Scientist: Our target is FliT, a flagellar protein from Alphaproteobacteria, possibly just one domain of it. The binder is a nanobody.

The target sequence is: MSKEFKLKLEELENLSIRISDNISLGNYNDILQLDLLRQNIIKSINPEHAINFKNDLTKIYEKNLNHVNAINENLSNLKKESRHSLECFAAYKKK

The starting nanobody is: EVQLVESGGGVVQPGGSLRLSCVASRINVSFLAMAWYRQTPGNQRDWLATITSTGRLDYADSVKGRFTVSRDNAKNTVYLQMNSLRPEDTALYYCRDHLLDYWGQGTLVTVSS

Co-folded model of the target and the binder:
């Protein structure tokens, strides 16, 4: 059992909590940095080590999927707010 | 990309103390799992200590009780406080980010009478 692999699993759990907290606070720049870290850790996991921790990886996968969905919703809301503002501005200028 | 820069190395007598710094750039250090390593010529790098993103600490037996890792988020810096230094602590000291696998260039510590 690799010490480095156990550390990566621990840090993925820590990131999951941190991402959820920052989504609630709307800290856009921090969300992007945390998501980048999440993606890089997942890419770095050696599949041979993963076979011994299937249940842990399944839990991490489910939390990551939830985080991706929450991040996409946050970005979609920001796009809708920007579009609405531009539409209001355009309507005002046509007077 | 993320950069890590160590500093604070130097020459010190046995029994003395030094504090090493590792400054991170382009990422919040509190998101990282940071570790200190050291290397003597002809040998691989030896792990010394880790501070996790939550502040959990882990030390190698060879330095436990003498070395302390800490983090200052305002300065985006991780420290290694080294006390009761011995000649066998002479080495090139590196900080490392375990999550993205970035390394600094190292800082030299020499313990000699």
């Amino acid at each position: 059992m690799s010490k480095e692999f156990k550390l990566k699993l621990e840090e993925l759990e820590n990131l999951s909590i941190r991402i959820s907290d920052n989504i609630s606070l709307g800290n856009y720049n921090d969300i992007l940095q945390l998501d980048l870290l999440r993606q890089n850790i997942i890419k770095s996991i050696n599949p041979e080590h993963a076979i011994n921790f299937k249940n842990d990886l399944t839990k991490i996968y489910e939390k990551n999927l939830n985080h991706v969905n929450a991040i996409n919703e946050n970005l979609s809301n920001l796009k809708k707010e920007s579009r609405h503002s531009l539409e209001c501005f355009a309507a005002y200028k046509k007077k | 990309e993320v950069q890590l820069v160590e500093s604070g190395g130097g020459v010190v007598q046995p029994g003395g103390s030094l504090r090493l710094s590792c400054v991170a750039s382009r990422i919040n250090v509190s998101f990282l799992a940071m570790a200190w390593y050291r290397q003597t010529p002809g040998n691989q790098r030896d792990w010394l200590a880790t501070i996790t993103s939550t502040g959990r600490l882990d030390y190698a037996d060879s330095v436990k009780g003498r070395f302390t890792v800490s983090r200052d988020n305002a300065k985006n810096t991780v420290y290694l406080q080294m006390n009761s230094l011995r000649p066998e602590d002479t080495a090139l000291y590196y900080c490392r980010d375990h999550l993205l696998d970035y390394w600094g260039q190292g800082t030299l510590v020499t313990v000699s009478s």

Where do they meet?

Colleague: On a helical surface of FliT, where hydrophobic Leu7, Leu34, Leu37 and Ile41 lie among charged residues such as Glu4, Glu10, Glu11 and Arg18. Numbering is sequential along each chain, with no antibody scheme. None of these binders has been made or assayed; all structures and outcomes are predictions.

Scientist: What does glycine in place of Arg96, in the nanobody's CDR3, do?

Colleague: Computed binding goes down. Arg96 forms a salt bridge with FliT's Glu4, which glycine cannot supply. That loss is the likely cause, though the mutant cannot be placed reliably on the target.

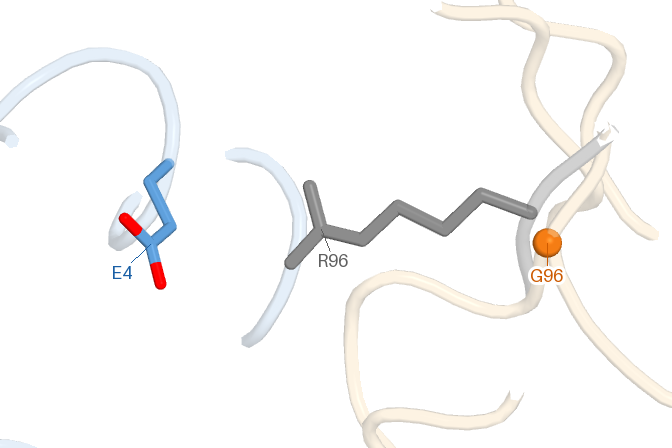
Glycine (orange) in place of Arg96 (gray), with target Glu4 (blue). Only one of the repeated predictions is pictured each time, with dashes for its possible hydrogen bonds; some don't hold up in repeat predictions, and the text doesn't count them.

Scientist: And isoleucine in place of Leu32 in CDR1, together with proline in place of Leu99 in CDR3?

Colleague: Predicted affinity rises. Position 32 keeps target Leu37 and adds Ile41, while position 99 keeps target Glu11 and Ile41 and adds Leu7 and Lys8. The binder's Ala33 gains a backbone hydrogen bond to FliT's Glu11, and binder Leu100 shifts from target Leu37 to Ile41. Broader packing may explain the gain, but neither mutation can be credited alone. Both enter the parent sequence, the best design so far, against which each new mutant is judged.

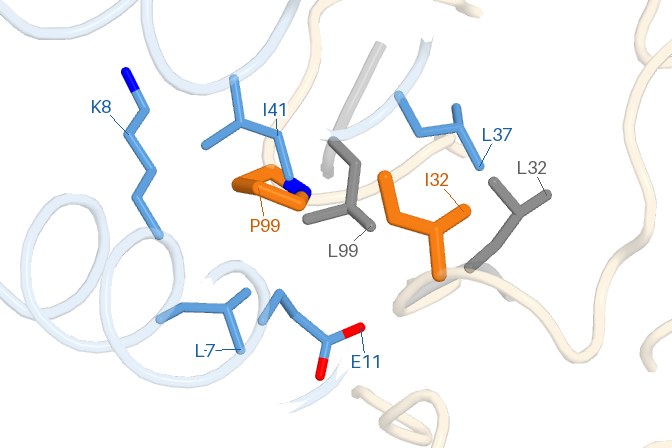
Isoleucine in place of Leu32 and proline in place of Leu99, with target Leu7, Lys8, Glu11, Leu37 and Ile41.

Scientist: What about valine in place of that new Pro99?

Colleague: It is superior by the score, so Val99 is carried forward. Valine touches the same target residues, Leu7, Lys8, Glu11 and Ile41, while the binder's Ile27 and Phe31 lose FliT's Leu37. The contacts don't explain the improvement.

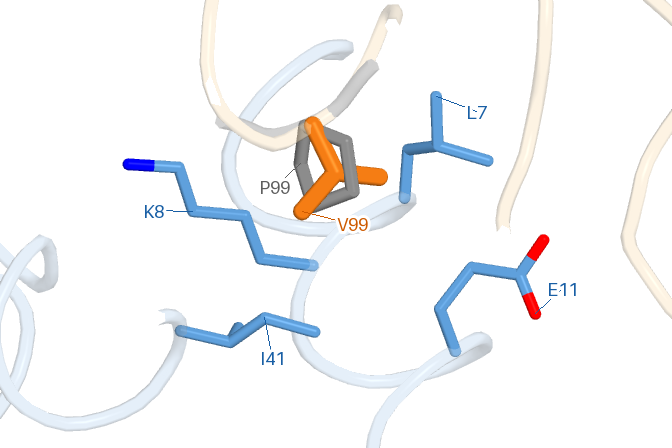
Valine in place of Pro99, with target Leu7, Lys8, Glu11 and Ile41.

Scientist: How does leucine in place of Phe31, in CDR1, fare?

Colleague: Predicted affinity falls. The phenyl ring lies against FliT's Arg18, Asp30, Gln33 and Leu34. Leucine reaches Leu37 there but gives up Asp30 and Gln33, suggesting it covers this patch less well. The binder's Ile32 and Val99 also lose some packing, and its Asp101 gains a salt bridge to target Lys8 but approaches the like-charged Glu4.

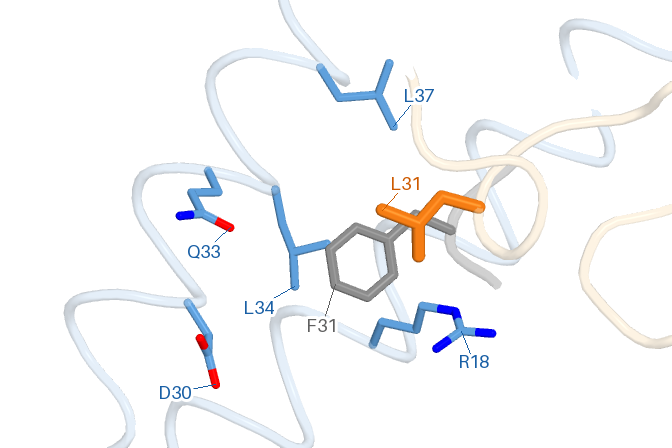
Leucine in place of Phe31, with target Arg18, Asp30, Gln33, Leu34 and Leu37.

Scientist: Next door, threonine in place of Ser30?

Colleague: Computed binding is essentially unchanged, and serine stays. Both residues hydrogen-bond to FliT's Arg18 through their backbone. Threonine adds a side-chain bond to it, with no evident benefit.

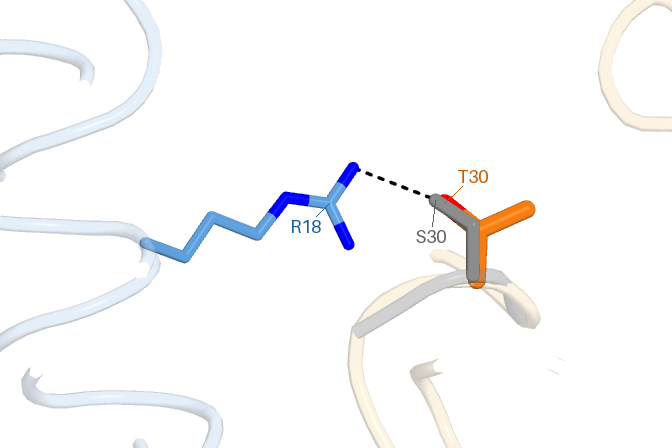
Threonine in place of Ser30, with target Arg18.

Scientist: In CDR2, what happens with glycine in place of Arg56?

Colleague: Computed binding goes down sharply, and no dependable arrangement of the complex emerges. Glycine removes the salt bridge to FliT's Glu10, which is probably an important anchor.

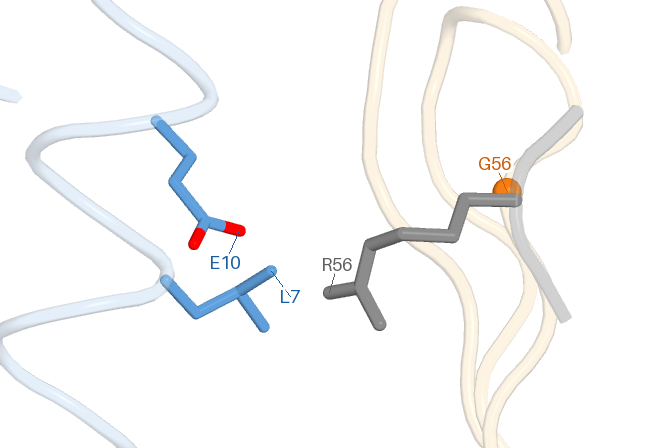
Glycine in place of Arg56, with target Leu7 and Glu10.

Scientist: And histidine in place of Ser53, in the same loop?

Colleague: That is predicted to impair binding severely. Serine hydrogen-bonds to target Glu11 and Asn14, and its backbone also bonds to Glu11. A bulky ring may not fit this close polar network, although the mutant's structure is too uncertain to confirm that.

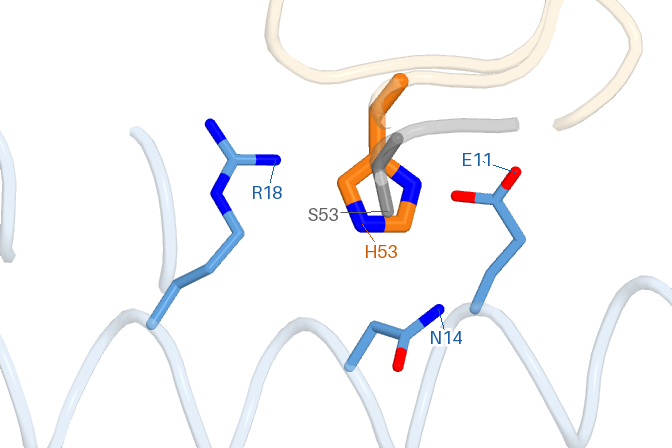
Histidine in place of Ser53, with target Glu11, Asn14 and Arg18.

Scientist: Back in CDR1, histidine in place of Ile32?

Colleague: Predicted affinity falls steeply, with no trustworthy binding geometry. Isoleucine rests on FliT's Leu37 and Ile41, a greasy surface that presumably suits a polar ring poorly.

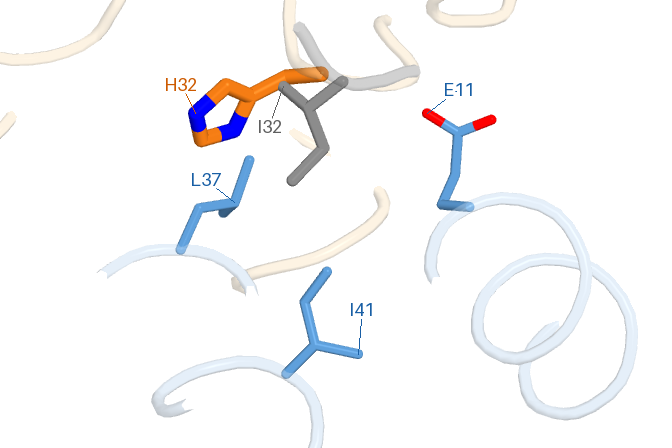
Histidine in place of Ile32, with target Glu11, Leu37 and Ile41.

Scientist: What about tyrosine in place of Ile32?

Colleague: It too is far inferior by the score, and its placement is unresolved. Taken with histidine, this suggests that the space beside target Leu37 and Ile41 favors an aliphatic side chain over a ring.

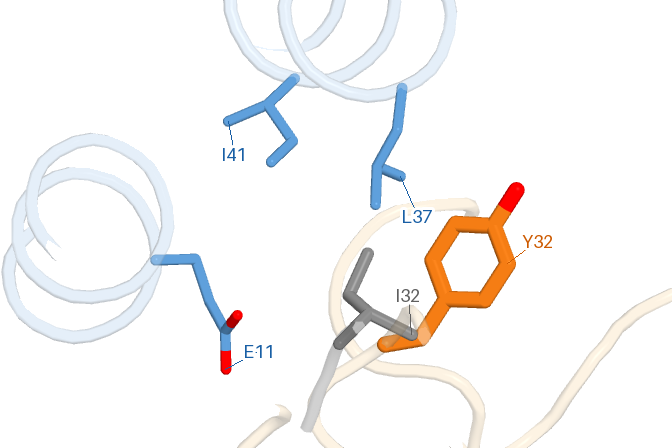
Tyrosine in place of Ile32, with target Glu11, Leu37 and Ile41.

Scientist: Suppose CDR1 has glycine in place of Ile27 and glutamine in place of Ser30?

Colleague: Computed binding goes down a long way, leaving no reliable model of the complex. In the parent sequence, Ile27 has no lasting target contact, and Ser30's backbone bonds to FliT's Arg18. Glycine might loosen the loop, or glutamine might crowd it, but their effects cannot be separated.

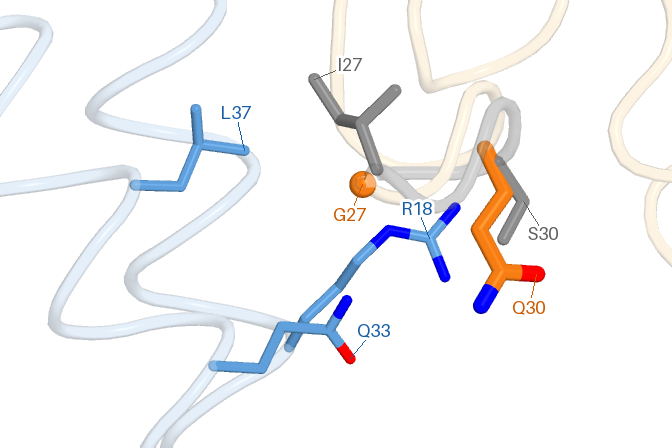
Glycine in place of Ile27 and glutamine in place of Ser30, with target Arg18, Gln33 and Leu37.

Scientist: What does asparagine in place of His98 do in CDR3?

Colleague: It is predicted to impair binding. Both side chains touch FliT's Leu7, so the contacts offer no clear reason. Perhaps the ring covers that leucine better than a small amide does.

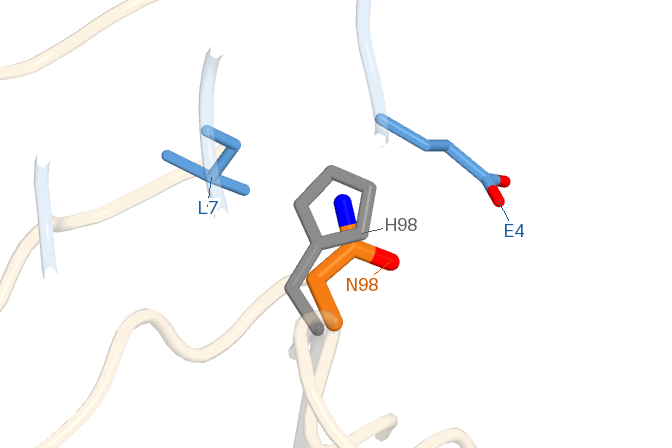
Asparagine in place of His98, with target Glu4 and Leu7.

Scientist: And lysine in place of the binder's Arg56?

Colleague: Predicted affinity falls, though less than with glycine. The salt bridge to target Glu10 survives, so charge alone seems insufficient. Arginine's flat guanidinium group may meet the carboxylate with better reach or geometry.

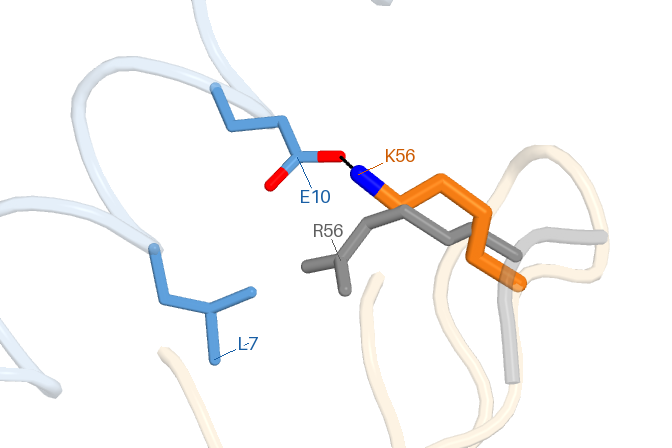
Lysine in place of Arg56, with target Leu7 and Glu10.

Scientist: How about tyrosine in place of Thr54, in CDR2?

Colleague: The mutant is about level by the score, so threonine remains. Tyrosine keeps the contact with FliT's Asn14, extends to its Ile17 and Arg18, and hydrogen-bonds to that arginine's backbone. Extra contacts need not raise predicted affinity.

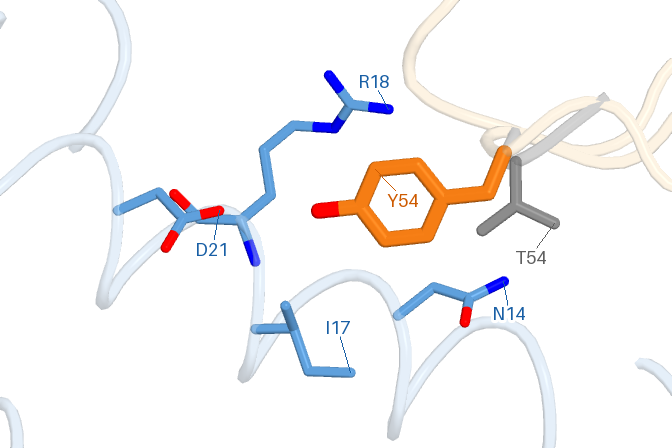
Tyrosine in place of Thr54, with target Asn14, Ile17, Arg18 and Asp21.

Scientist: What if the binder has glutamate in place of Phe31 and valine in place of Ile32?

Colleague: Computed binding goes down greatly. Glutamate forms a salt bridge with target Arg18 but forfeits the ring's packing, and valine keeps target Leu37 while losing Ile41. The binder's Val99 also loses FliT's Leu7 and Lys8. The lost packing probably outweighs the new charge pair, though each mutation's share is unknown.

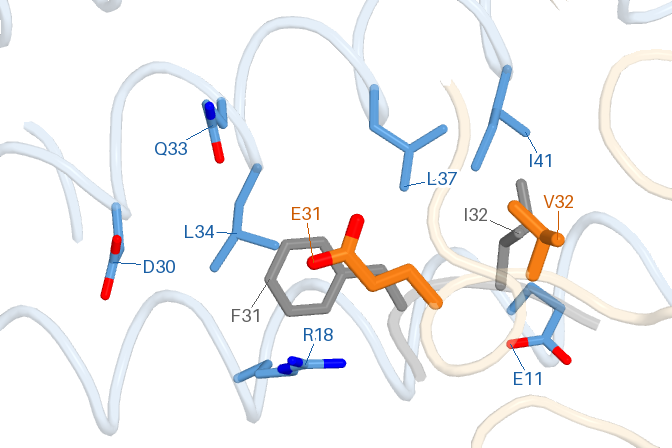
Glutamate in place of Phe31 and valine in place of Ile32, with target Glu11, Arg18, Asp30, Gln33, Leu34, Leu37 and Ile41.

Scientist: And tryptophan in place of Phe31?

Colleague: Computed binding goes up, and Trp31 joins the parent sequence. It retains target Arg18, Asp30, Gln33 and Leu34 and adds Leu37, which the binder's Ile32 no longer touches. The larger ring appears to span a patch that phenylalanine and leucine cover only partly.

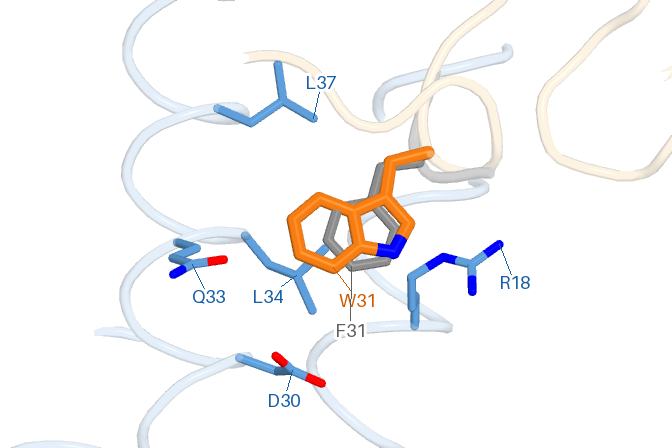
Tryptophan in place of Phe31, with target Arg18, Asp30, Gln33, Leu34 and Leu37.

Scientist: What of lysine in place of Ala33 in CDR1, with valine in place of Thr50 in the framework?

Colleague: The pair is predicted to impair binding badly, and the mutant's position on FliT is uncertain. Ala33 nestles against target Leu7 and Glu11, bonding to the latter through its backbone, while Thr50 only grazes Leu7. Lysine may be too long to fit despite the nearby negative charge, but valine could also contribute.

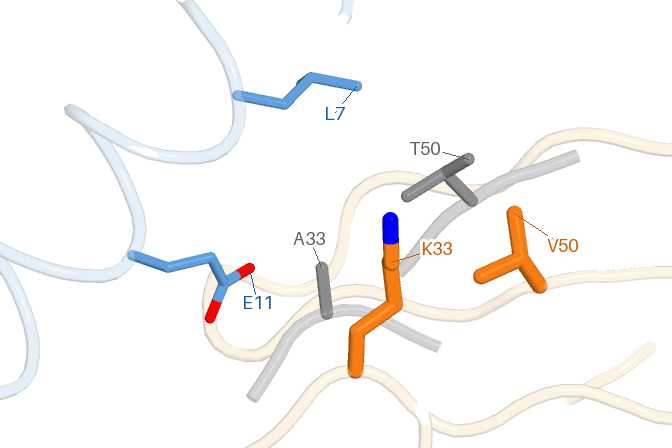
Lysine in place of Ala33 and valine in place of Thr50, with target Leu7 and Glu11.

Scientist: And isoleucine in place of Leu100, in CDR3?

Colleague: It is inferior by the score. The side chain keeps target Ile41 but trades Asn40 for Leu37. The binder's Ile32 regains that leucine too, while its Ala33 loses the backbone bond to FliT's Glu11. Branching nearer the backbone may shift how the loops sit.

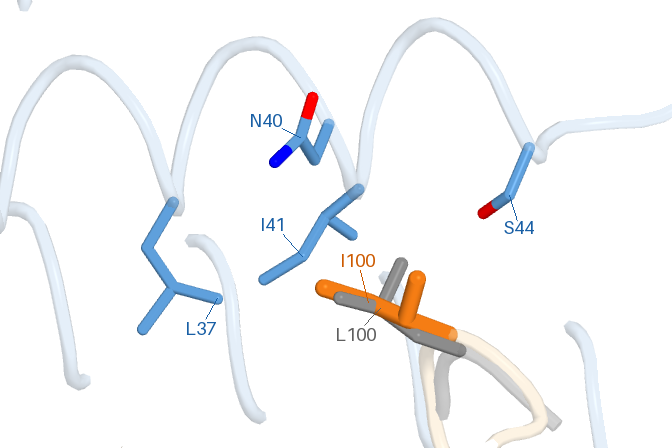
Isoleucine in place of Leu100, with target Leu37, Asn40, Ile41 and Ser44.

Scientist: Which design is best overall?

Colleague: The one with tryptophan in place of Phe31, isoleucine in place of Leu32 and valine in place of Leu99. It is far superior to the start by the score, and its interface is predicted with moderate confidence.

Its sequence is: EVQLVESGGGVVQPGGSLRLSCVASRINVSWIAMAWYRQTPGNQRDWLATITSTGRLDYADSVKGRFTVSRDNAKNTVYLQMNSLRPEDTALYYCRDHVLDYWGQGTLVTVSS

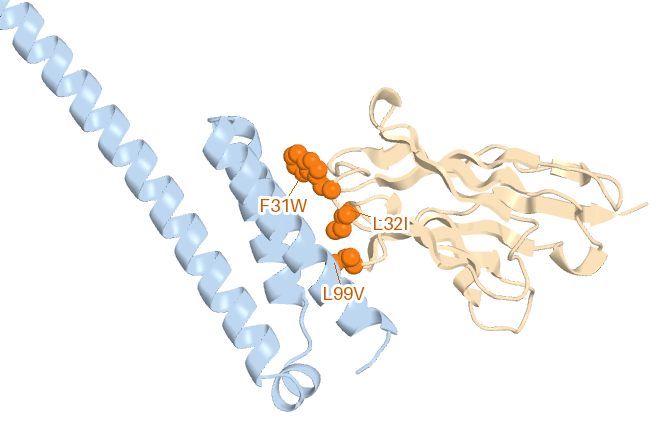
The final complex, with FliT pale blue, the nanobody pale orange and the side chains that differ from the start as orange spheres.

Scientist: So what does this target want from a binder?

Colleague: The predictions favor a broad aromatic ring at binder position 31, spanning FliT's surface from Arg18 to Leu37, and aliphatic Ile32, Val99 and Leu100 around target Ile41. They favor arginines at binder positions 56 and 96, paired with target Glu10 and Glu4. They also support keeping the binder's small Ala33 and Ser53 beside FliT's Glu11, and its His98 against target Leu7.

In the binder, they argue against rings at 32 or 53, a smaller side chain at 31 and, less certainly, a long one at 33. Even conservative swaps at 56 and 100 lower predicted affinity, while the added hydrogen bonds at 30 and 54 leave it about where it is.